Designing a nanobody against a molybdopterin synthase subunit

The target is the molybdopterin synthase sulfur carrier subunit from Sulfobacillus.

Target sequence: MAQSPAPITVLFFSFAADRMNARQKTFDVDAPVSLGTFYEEWLKPQLHEPFSRWLFSVNQEWADADTPVKGGDEVAVIPPVSGG

Starting nanobody, numbered sequentially rather than by an antibody scheme: QVQLVESGGGSVQPGGSLRLSCVVSGYSISGFSIGWFRQVPGKGLEWVSGIRPSTGRAYYADSVKGRFTISQDNAKNTVYLQMNSLKPEDTAMYYCAALRLDYDYYELYLYWGKGTQVTVSS

Structure prediction before any mutation:
Amino acid sequence: MAQSPAPITVLFFSFAADRMNARQKTFDVDAPVSLGTFYEEWLKPQLHEPFSRWLFSVNQEWADADTPVKGGDEVAVIPPVSGG
Amino acid sequence: QVQLVESGGGSVQPGGSLRLSCVVSGYSISGFSIGWFRQVPGKGLEWVSGIRPSTGRAYYADSVKGRFTISQDNAKNTVYLQMNSLKPEDTAMYYCAALRLDYDYYELYLYWGKGTQVTVSS
Repeated sequence: MAQSPAPITVLFFSFAADRMNARQKTFDVDAPVSLGTFYEEWLKPQLHEPFSRWLFSVNQEWADADTPVKGGDEVAVIPPVSGG
Repeated sequence: QVQLVESGGGSVQPGGSLRLSCVVSGYSISGFSIGWFRQVPGKGLEWVSGIRPSTGRAYYADSVKGRFTISQDNAKNTVYLQMNSLKPEDTAMYYCAALRLDYDYYELYLYWGKGTQVTVSS
């Protein structure tokens, strides 16, 4: 009951949405993974920024690189300041 | 106009305690995810603790678990960070931040305070 086959949903705001050319994407992962690893493997190739460039939420709670993410979770990629 | 004002910073010796306050005006804290962040000179911004005032759920970065407690007072529209067992590595400028995501319009609302300095040294 702990594992879910559902994808991770990632929401992109402001500059992140521009870089991804999308406001939302889904990603299939086989097992829970740290947010930092998830970012490096699945998001950084198109975002082209270090993890530290962004703020993150997971299921609408602030998160950091050690926060676990799994299928069914909602991740938000948030610029800490837009344009400034 | 949403504004955040931090207070309660200061200088203490290692092992000491401080309580930070983040007073929010212009909007109910229940509409936000509120967090504390810190910045050490020469380093980037580090997330410390968060609270979801609508539910009261509090959560922490590993580096502060067991030493820091985040809490809220809805009547004063205020979030607190009680910092105990302070270490020199806790020295930083501390900021509160308020986040609301509007999925209907794909908008983010992110507000920062100006910060309050915490210095832990002998």

All structures and outcomes here are computed, so they are plausible predictions that no measurement has confirmed.

What happens with Tyr103→Ser in the binder's CDR3? The tyrosine rests against the target's Leu11, Gln60 and Glu74, and hydrogen bonds to Glu74.

Result: Predicted affinity rises, and this variant becomes the current lead. Serine keeps the bond to Glu74 and adds one to Gln60, while the binder's Leu101 takes up contact with the target's Leu11. A small hydroxyl side chain seems to suit this polar spot better than a bulky ring.

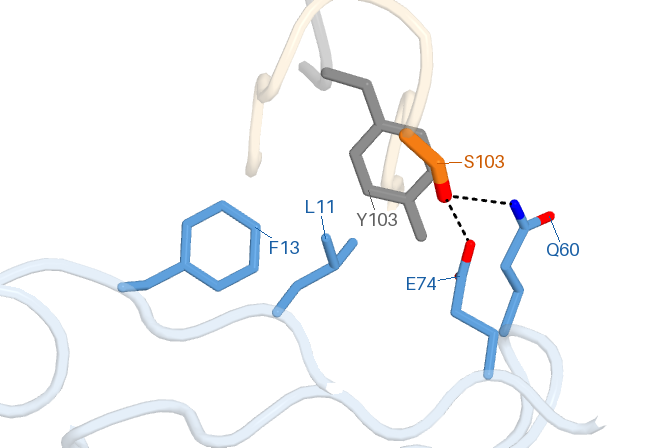
Tyr103→Ser, with the old side chain in gray, the new one in orange, and target residues Leu11, Phe13, Gln60 and Glu74 in blue. These views use one predicted model apiece and draw its polar contacts as dashes; a bond that most other predictions lack is treated as absent in the text.

How does the binder respond to Ser33→Leu and Gly35→Glu in CDR1, with Tyr106→Trp in CDR3? Ser33 bonds through its backbone to the target's Trp62, which Gly35 just grazes. Tyr106 lies against the target's Phe12, Phe13 and Arg23, bonding to the Phe12 backbone.

Result: The variant ranks far worse, and no reliable bound arrangement emerges. All three side chains grow, so crowding is plausible, but their effects cannot be separated.

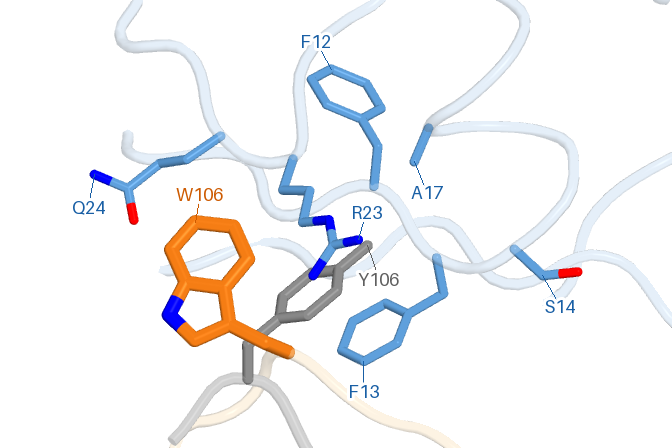
Tyr106→Trp near target residues Phe12, Phe13, Arg23 and Gln24.

What about Ile34→Thr in CDR1, together with Leu101→Glu and Leu108→Pro in CDR3? Ile34 only brushes the target's Trp62. Leu101 meets the target's Leu11, Phe13 and Gln60, and Leu108 its Phe13 and Ile78.

Result: The combination is predicted to diminish binding greatly, and the binder cannot be placed with confidence. A charge on a largely hydrophobic patch could be costly, as could a proline constraining the loop.

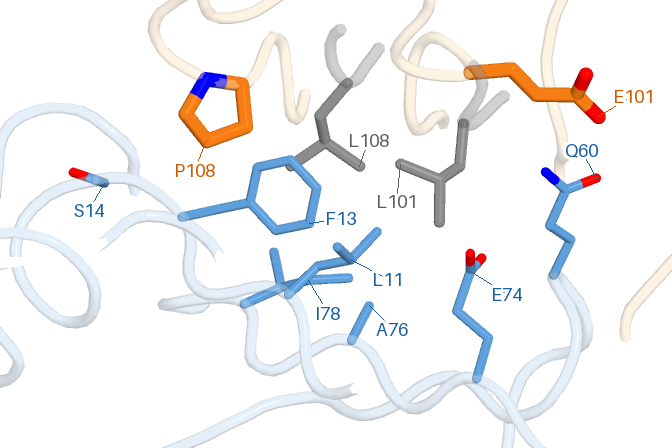
Leu101→Glu and Leu108→Pro with target residues Leu11, Phe13, Gln60 and Ile78.

What does Arg52→Gly do in CDR2? The arginine leans on the target's Gln60, hydrogen bonds to the backbone of Asn59 and Gln60, and forms a salt bridge with Glu61.

Result: Predicted affinity falls sharply. Glycine hardly reaches Glu61, and the binder's Arg57 loses its salt bridge there too, while its Trp47 parts from the target's Trp62. New contacts from the binder's Pro53 and Ser54 do not compensate. A side chain at 52 probably helps seat the surrounding region.

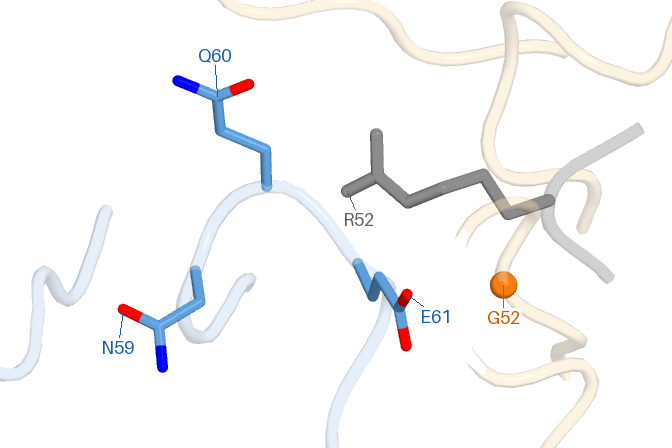
Arg52→Gly beside target residues Asn59, Gln60 and Glu61.

What follows from Tyr105→His, at a CDR3 position that makes no lasting contact with the target?

Result: The variant ranks about the same, and the current lead stays. Histidine finds no steady partner either, which probably explains the indifference.

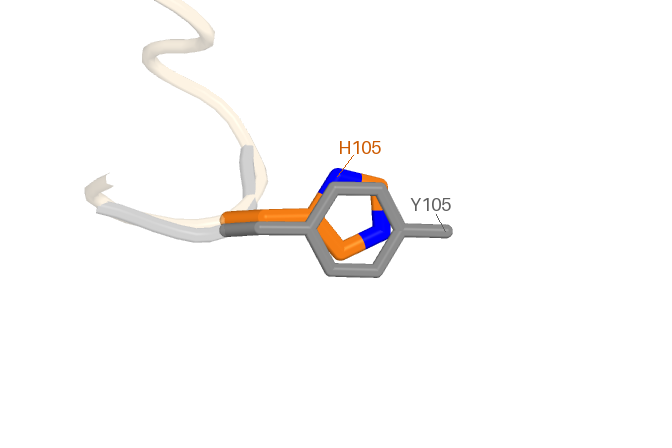
Tyr105→His, with no target residue near enough to draw.

How does Gly35→Asp fare alone? This CDR1 glycine makes only glancing contact with the target's Trp62.

Result: The substitution is computed to be highly unfavorable, leaving no dependable picture of the complex. Glycine likely leaves room for the tryptophan ring, where aspartate would add bulk and a buried charge. The earlier variant carrying Glu35 fits that reading.

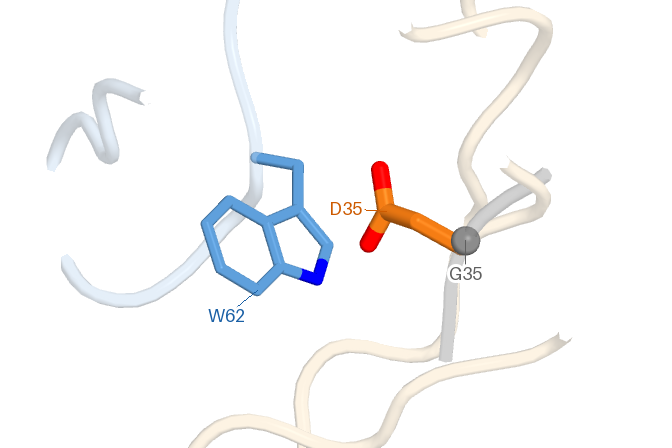
Gly35→Asp next to the target's Trp62.

What would you expect from Leu99→Ile in CDR3, where leucine sits against the target's Trp62?

Result: This is expected to be a much weaker binder. Isoleucine still touches Trp62, so the contacts do not explain the drop. Its branch lies closer to the backbone and may fit the loop less well.

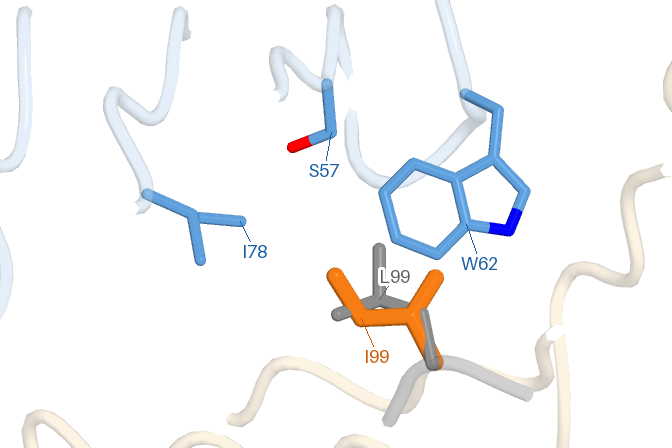
Leu99→Ile with target residues Ser57, Trp62 and Ile78.

What comes of Tyr59→Phe in CDR2? The tyrosine lies along the target's Glu61 and Trp62 and hydrogen bonds to the Trp62 backbone.

Result: Predicted affinity falls. Phenylalanine loses the bond and retains only a faint contact with Glu61. Since the two residues differ by just a hydroxyl, that group probably anchors the side chain to the target.

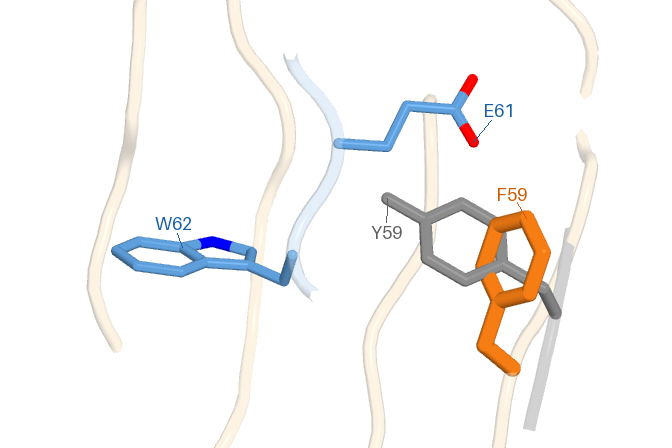
Tyr59→Phe beside target residues Glu61 and Trp62.

Suppose Tyr59→Phe comes with Arg52→Thr and Tyr106→Thr: what then? In CDR2, Arg52 and Tyr59 together bond to the target's loop from Asn59 to Trp62. In CDR3, Tyr106 covers the target's Phe12, Phe13 and Arg23.

Result: The trio ranks far worse. Thr52 and Phe59 both reach the target's Glu61, but Thr106 scarcely meets its Arg23. All three positions lose their hydrogen bonds to the target's backbone, which may together account for the decline.

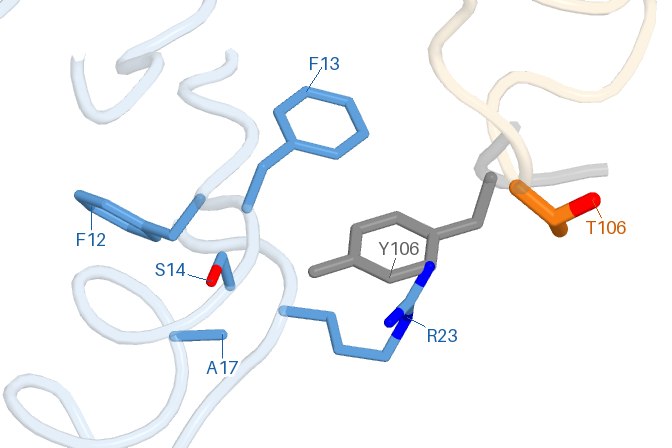
Tyr106→Thr near target residues Phe12, Phe13 and Arg23.

How do Tyr59→Lys, Leu101→Ile and Tyr106→Phe work together? Tyr59 contacts the target's Glu61 and Trp62, Leu101 its Leu11, Phe13 and Gln60, and Tyr106 its Phe12, Phe13 and Arg23.

Result: The set is predicted to boost binding, and all three substitutions join Ser103 in the current lead. Lys59 preserves the bond to the target's Trp62 backbone and adds a salt bridge to Glu61. Ile101 stays against the target's Phe13 and Gln60, while Phe106 now lies on its Leu11, Arg23 and Gln24. The binder's Ser33 and Ala97 also gain hydrogen bonds to Trp62. Lysine plausibly suits this site by offering both a donor and a positive charge, though no single substitution can be credited.

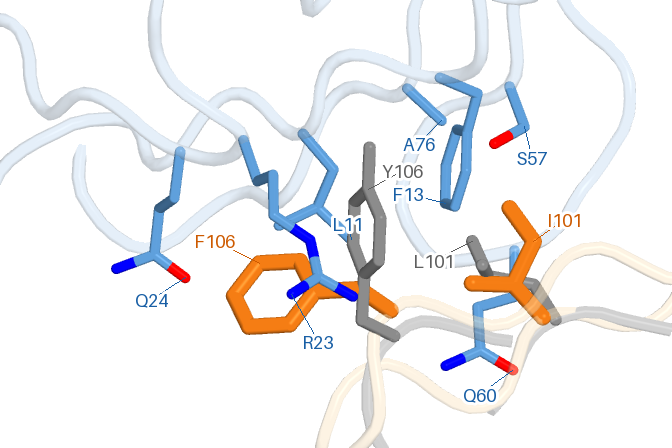
Leu101→Ile and Tyr106→Phe with target residues Leu11, Phe13, Arg23, Gln24 and Gln60.

What does a negative charge do at Tyr105→Asp? In the current lead, this CDR3 tyrosine just skims the target's Arg23.

Result: Predicted affinity is essentially unchanged, and the substitution is not kept. Aspartate makes no stable contact, even with Arg23. The salt bridge from the binder's Arg52 to the target's Glu61 disappears, suggesting that it is dispensable in this design.

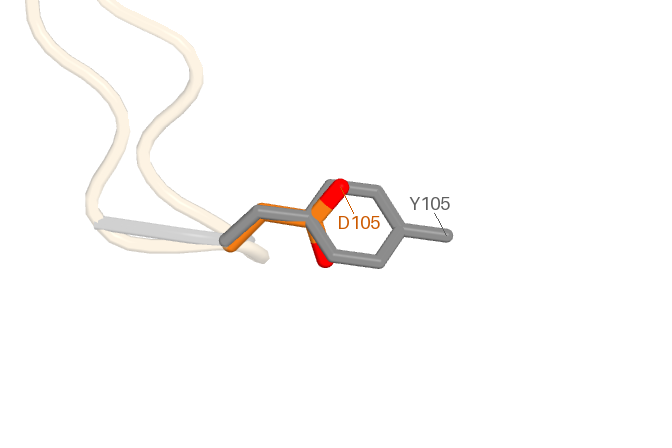
Tyr105→Asp, with no target residue close enough to show.

How does CDR3 take Phe106→Tyr, Leu108→Val and Leu110→Tyr? Phe106 touches the target's Leu11, Arg23 and Gln24, Leu108 its Phe13 and Ile78, and Leu110 its Trp62.

Result: A much weaker binder is expected. All three positions keep their partners, and Tyr106 and Tyr110 add hydrogen bonds to the target's Gln24 and Pro79 backbone, respectively. However, the binder's Leu99 loses the target's Ile78, and its Ile101 loses Phe13. Disturbed hydrophobic packing may outweigh the new bonds.

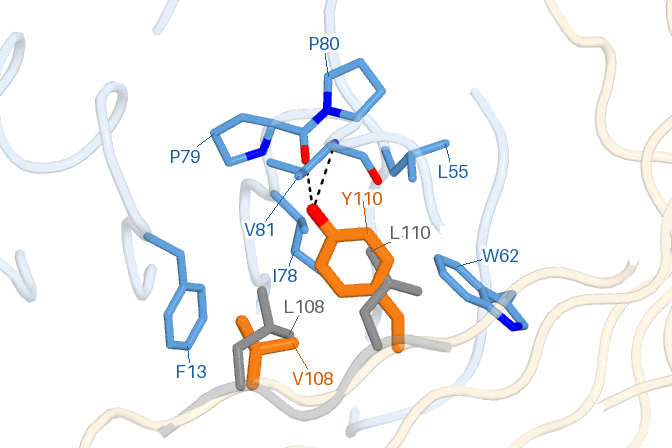
Leu110→Tyr and Leu108→Val among target residues Phe13, Trp62, Ile78 and Pro79.

Where does Arg52→Leu land? This CDR2 arginine bonds to the target's backbone at Asn59 and Gln60, lies against Gln60 and Glu61, and pairs with the charge of Glu61.

Result: It ranks about level with the current lead, which keeps arginine. Leucine gives up those polar interactions but still rests on Glu61, and the backbone of the binder's Ile101 gains a bond to the target's Gln60. Bulk may matter more than charge here, at least with the binder's Lys59 also pairing with Glu61.

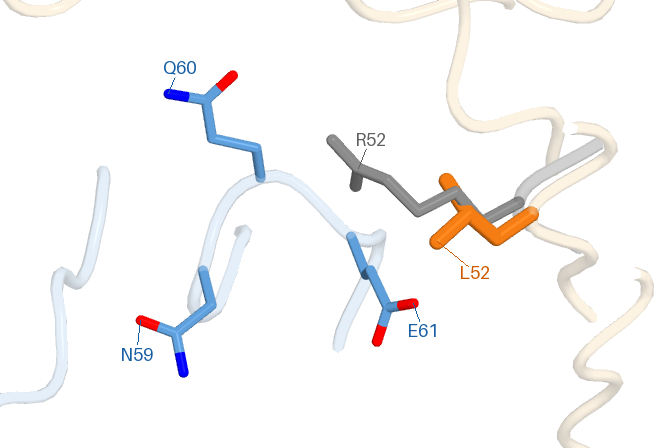
Arg52→Leu beside target residues Asn59, Gln60 and Glu61.

What if Phe106→Tyr and Leu108→Val are joined by Ile34→Phe in CDR1? Ile34 has marginal contact with the target's Trp62, while Phe106 meets its Leu11, Arg23 and Gln24, and Leu108 its Phe13 and Ile78.

Result: This combination is computed to be unfavorable. Tyr106 bonds to the target's Gln24, Val108 keeps its partners, and Phe34 remains peripheral. The binder's Ala97 loses its bond to Trp62, and Ile101 again leaves the target's Phe13. Both variants with Tyr106 and Val108 lose that contact, hinting that one or both unsettle the loop.

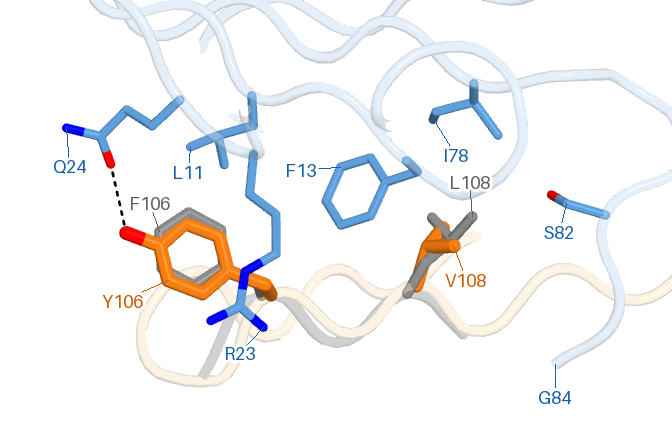
Phe106→Tyr and Leu108→Val with target residues Leu11, Phe13, Arg23, Gln24 and Ile78.

What is the effect of Ser33→Gly in CDR1 with Ser103→Tyr and Tyr105→Arg in CDR3? Ser33 hydrogen bonds to the target's Trp62 and Ser103 to its Gln60 and Glu74, while Tyr105 hardly reaches its Arg23.

Result: The variant ranks worse. Gly33 keeps only the bond made by its backbone, and Arg105 finds no steady partner. Tyr103 still bonds to Gln60 and Glu74, but the binder's Ile101 and Phe106 lose the target's Gln60 and Gln24, respectively. This agrees with the earlier preference for serine at 103, although the missing hydroxyl at 33 could also contribute.

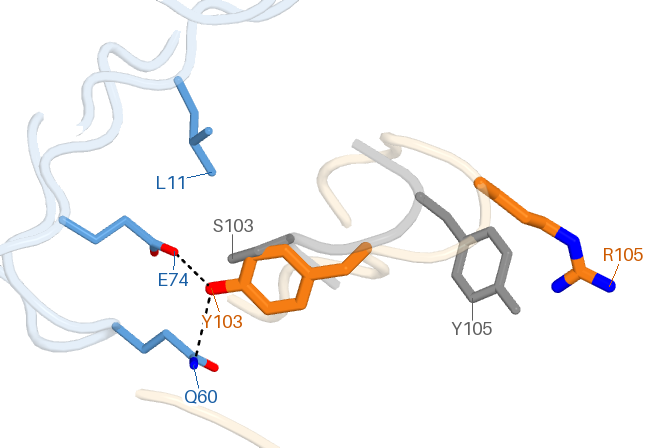
Ser103→Tyr and Tyr105→Arg with target residues Leu11, Gln60 and Glu74.

How does Arg52→Ser compare, with a small polar residue replacing the CDR2 arginine that spans the target's Asn59, Gln60 and Glu61?

Result: The substitution is predicted to diminish binding. Serine hydrogen bonds to Glu61 but loses the arginine's other contacts. Given that leucine is tolerated and glycine is costly, serine probably covers too little of the target's loop.

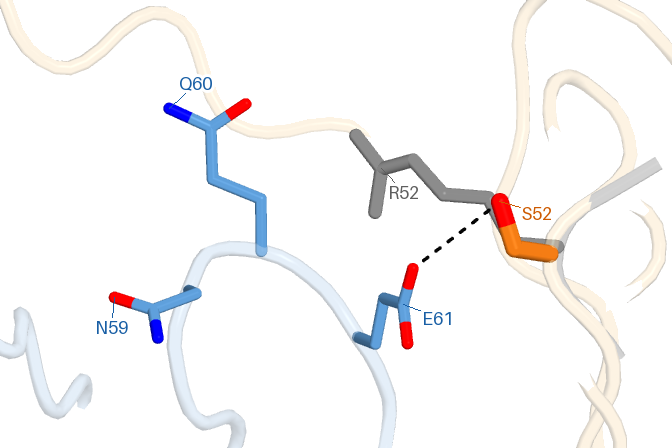
Arg52→Ser beside target residues Asn59, Gln60 and Glu61.

What do Leu99→Ile, Ser103→Asn and Tyr105→Ala do to CDR3? Leu99 contacts the target's Trp62 and Ile78, Ser103 bonds to its Gln60 and Glu74, and Tyr105 grazes its Arg23.

Result: Predicted affinity falls. Ile99 and Ala105 keep much the same contacts, but Asn103 bonds only to Glu74, and the binder's Ile101 trades its packing against the target's Gln60 for a backbone hydrogen bond. Ile99 is a reasonable suspect because it ranks poorly alone, though Asn103 may share responsibility.

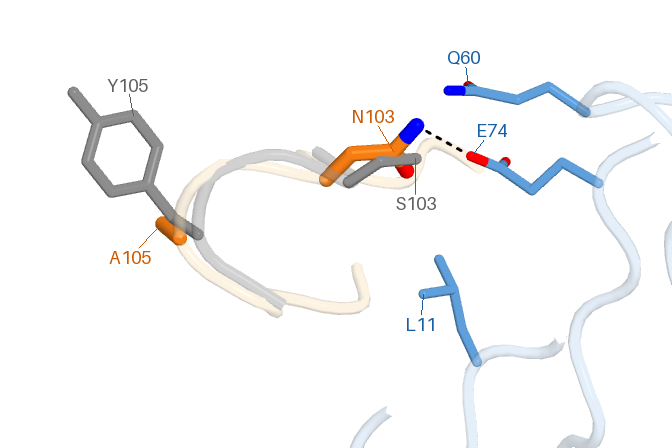
Ser103→Asn and Tyr105→Ala with target residues Leu11, Gln60 and Glu74.

What happens with one substitution in each CDR: Ser33→Tyr, Arg52→Thr and Leu110→Phe? Ser33 bonds to the target's Trp62, Leu110 rests against that same residue, and Arg52 engages the target from Asn59 to Glu61.

Result: The variant is computed to be strongly unfavorable, and the binder shifts on the target. Tyr33 meets the target's Gln60 and Trp62, Thr52 bonds to its Trp62 backbone, and Phe110 moves to its Leu55, Ile78 and Pro80. The binder's Phe37 and Ala97 both lose Trp62. The larger rings may disrupt the cradle around that tryptophan, although the effect of Thr52 cannot be separated from theirs.

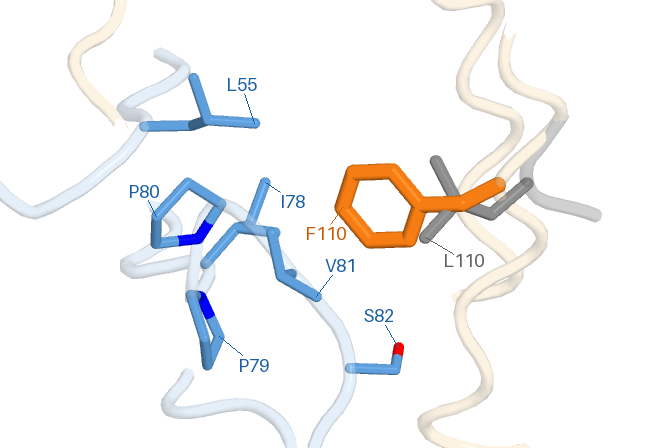
Leu110→Phe, with the old binder laid onto the new pose, near target residues Leu55, Ile78 and Pro80.

The best design overall carries Tyr59→Lys, Leu101→Ile, Tyr103→Ser and Tyr106→Phe. It ranks far better than the starting nanobody, and its interface is predicted with confidence.

Final sequence: QVQLVESGGGSVQPGGSLRLSCVVSGYSISGFSIGWFRQVPGKGLEWVSGIRPSTGRAKYADSVKGRFTISQDNAKNTVYLQMNSLKPEDTAMYYCAALRIDSDYFELYLYWGKGTQVTVSS

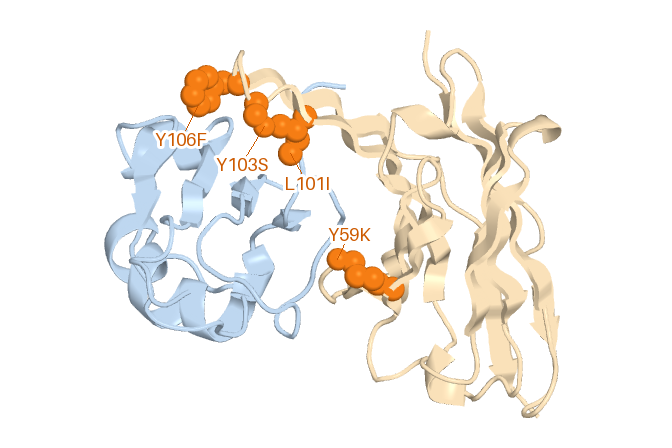
The whole final complex, with the target in pale blue, the binder in pale orange, and side chains that differ from the start as orange spheres.

What, then, does this target want from a binder? The predictions favor a close fit around the target's Trp62, supplied by the binder's framework residues Phe37 and Trp47 and by Ala97, Leu99 and Leu110 in CDR3, with hydrogen bonds from Ser33 and the Ala97 backbone. They favor keeping glycine at 35 and leucine at 99.

Along the target's loop from Asn59 to Trp62, they favor a substantial side chain at binder position 52, either arginine or leucine, and a hydrogen bond donor at 59. Lysine provides that donor and joins the binder's Arg57 in pairing with the target's Glu61.

Over the target's Leu11, Phe13 and Ile78, the favored design places hydrophobic Ile101, Phe106 and Leu108, although these positions vary only in combinations. Beside them, a small polar serine is preferred at 103, facing the target's Gln60 and Glu74. Binder position 105 appears tolerant.

The predictions argue against an acidic residue at binder position 35, a very small one at 52, phenylalanine at 59 and isoleucine at 99. Less directly, they disfavor bulky residues at 33, aromatic rings at 110, a negative charge at 101, and proline or valine at 108. Added hydrogen bonds do not appear to repay a loss of hydrophobic fit.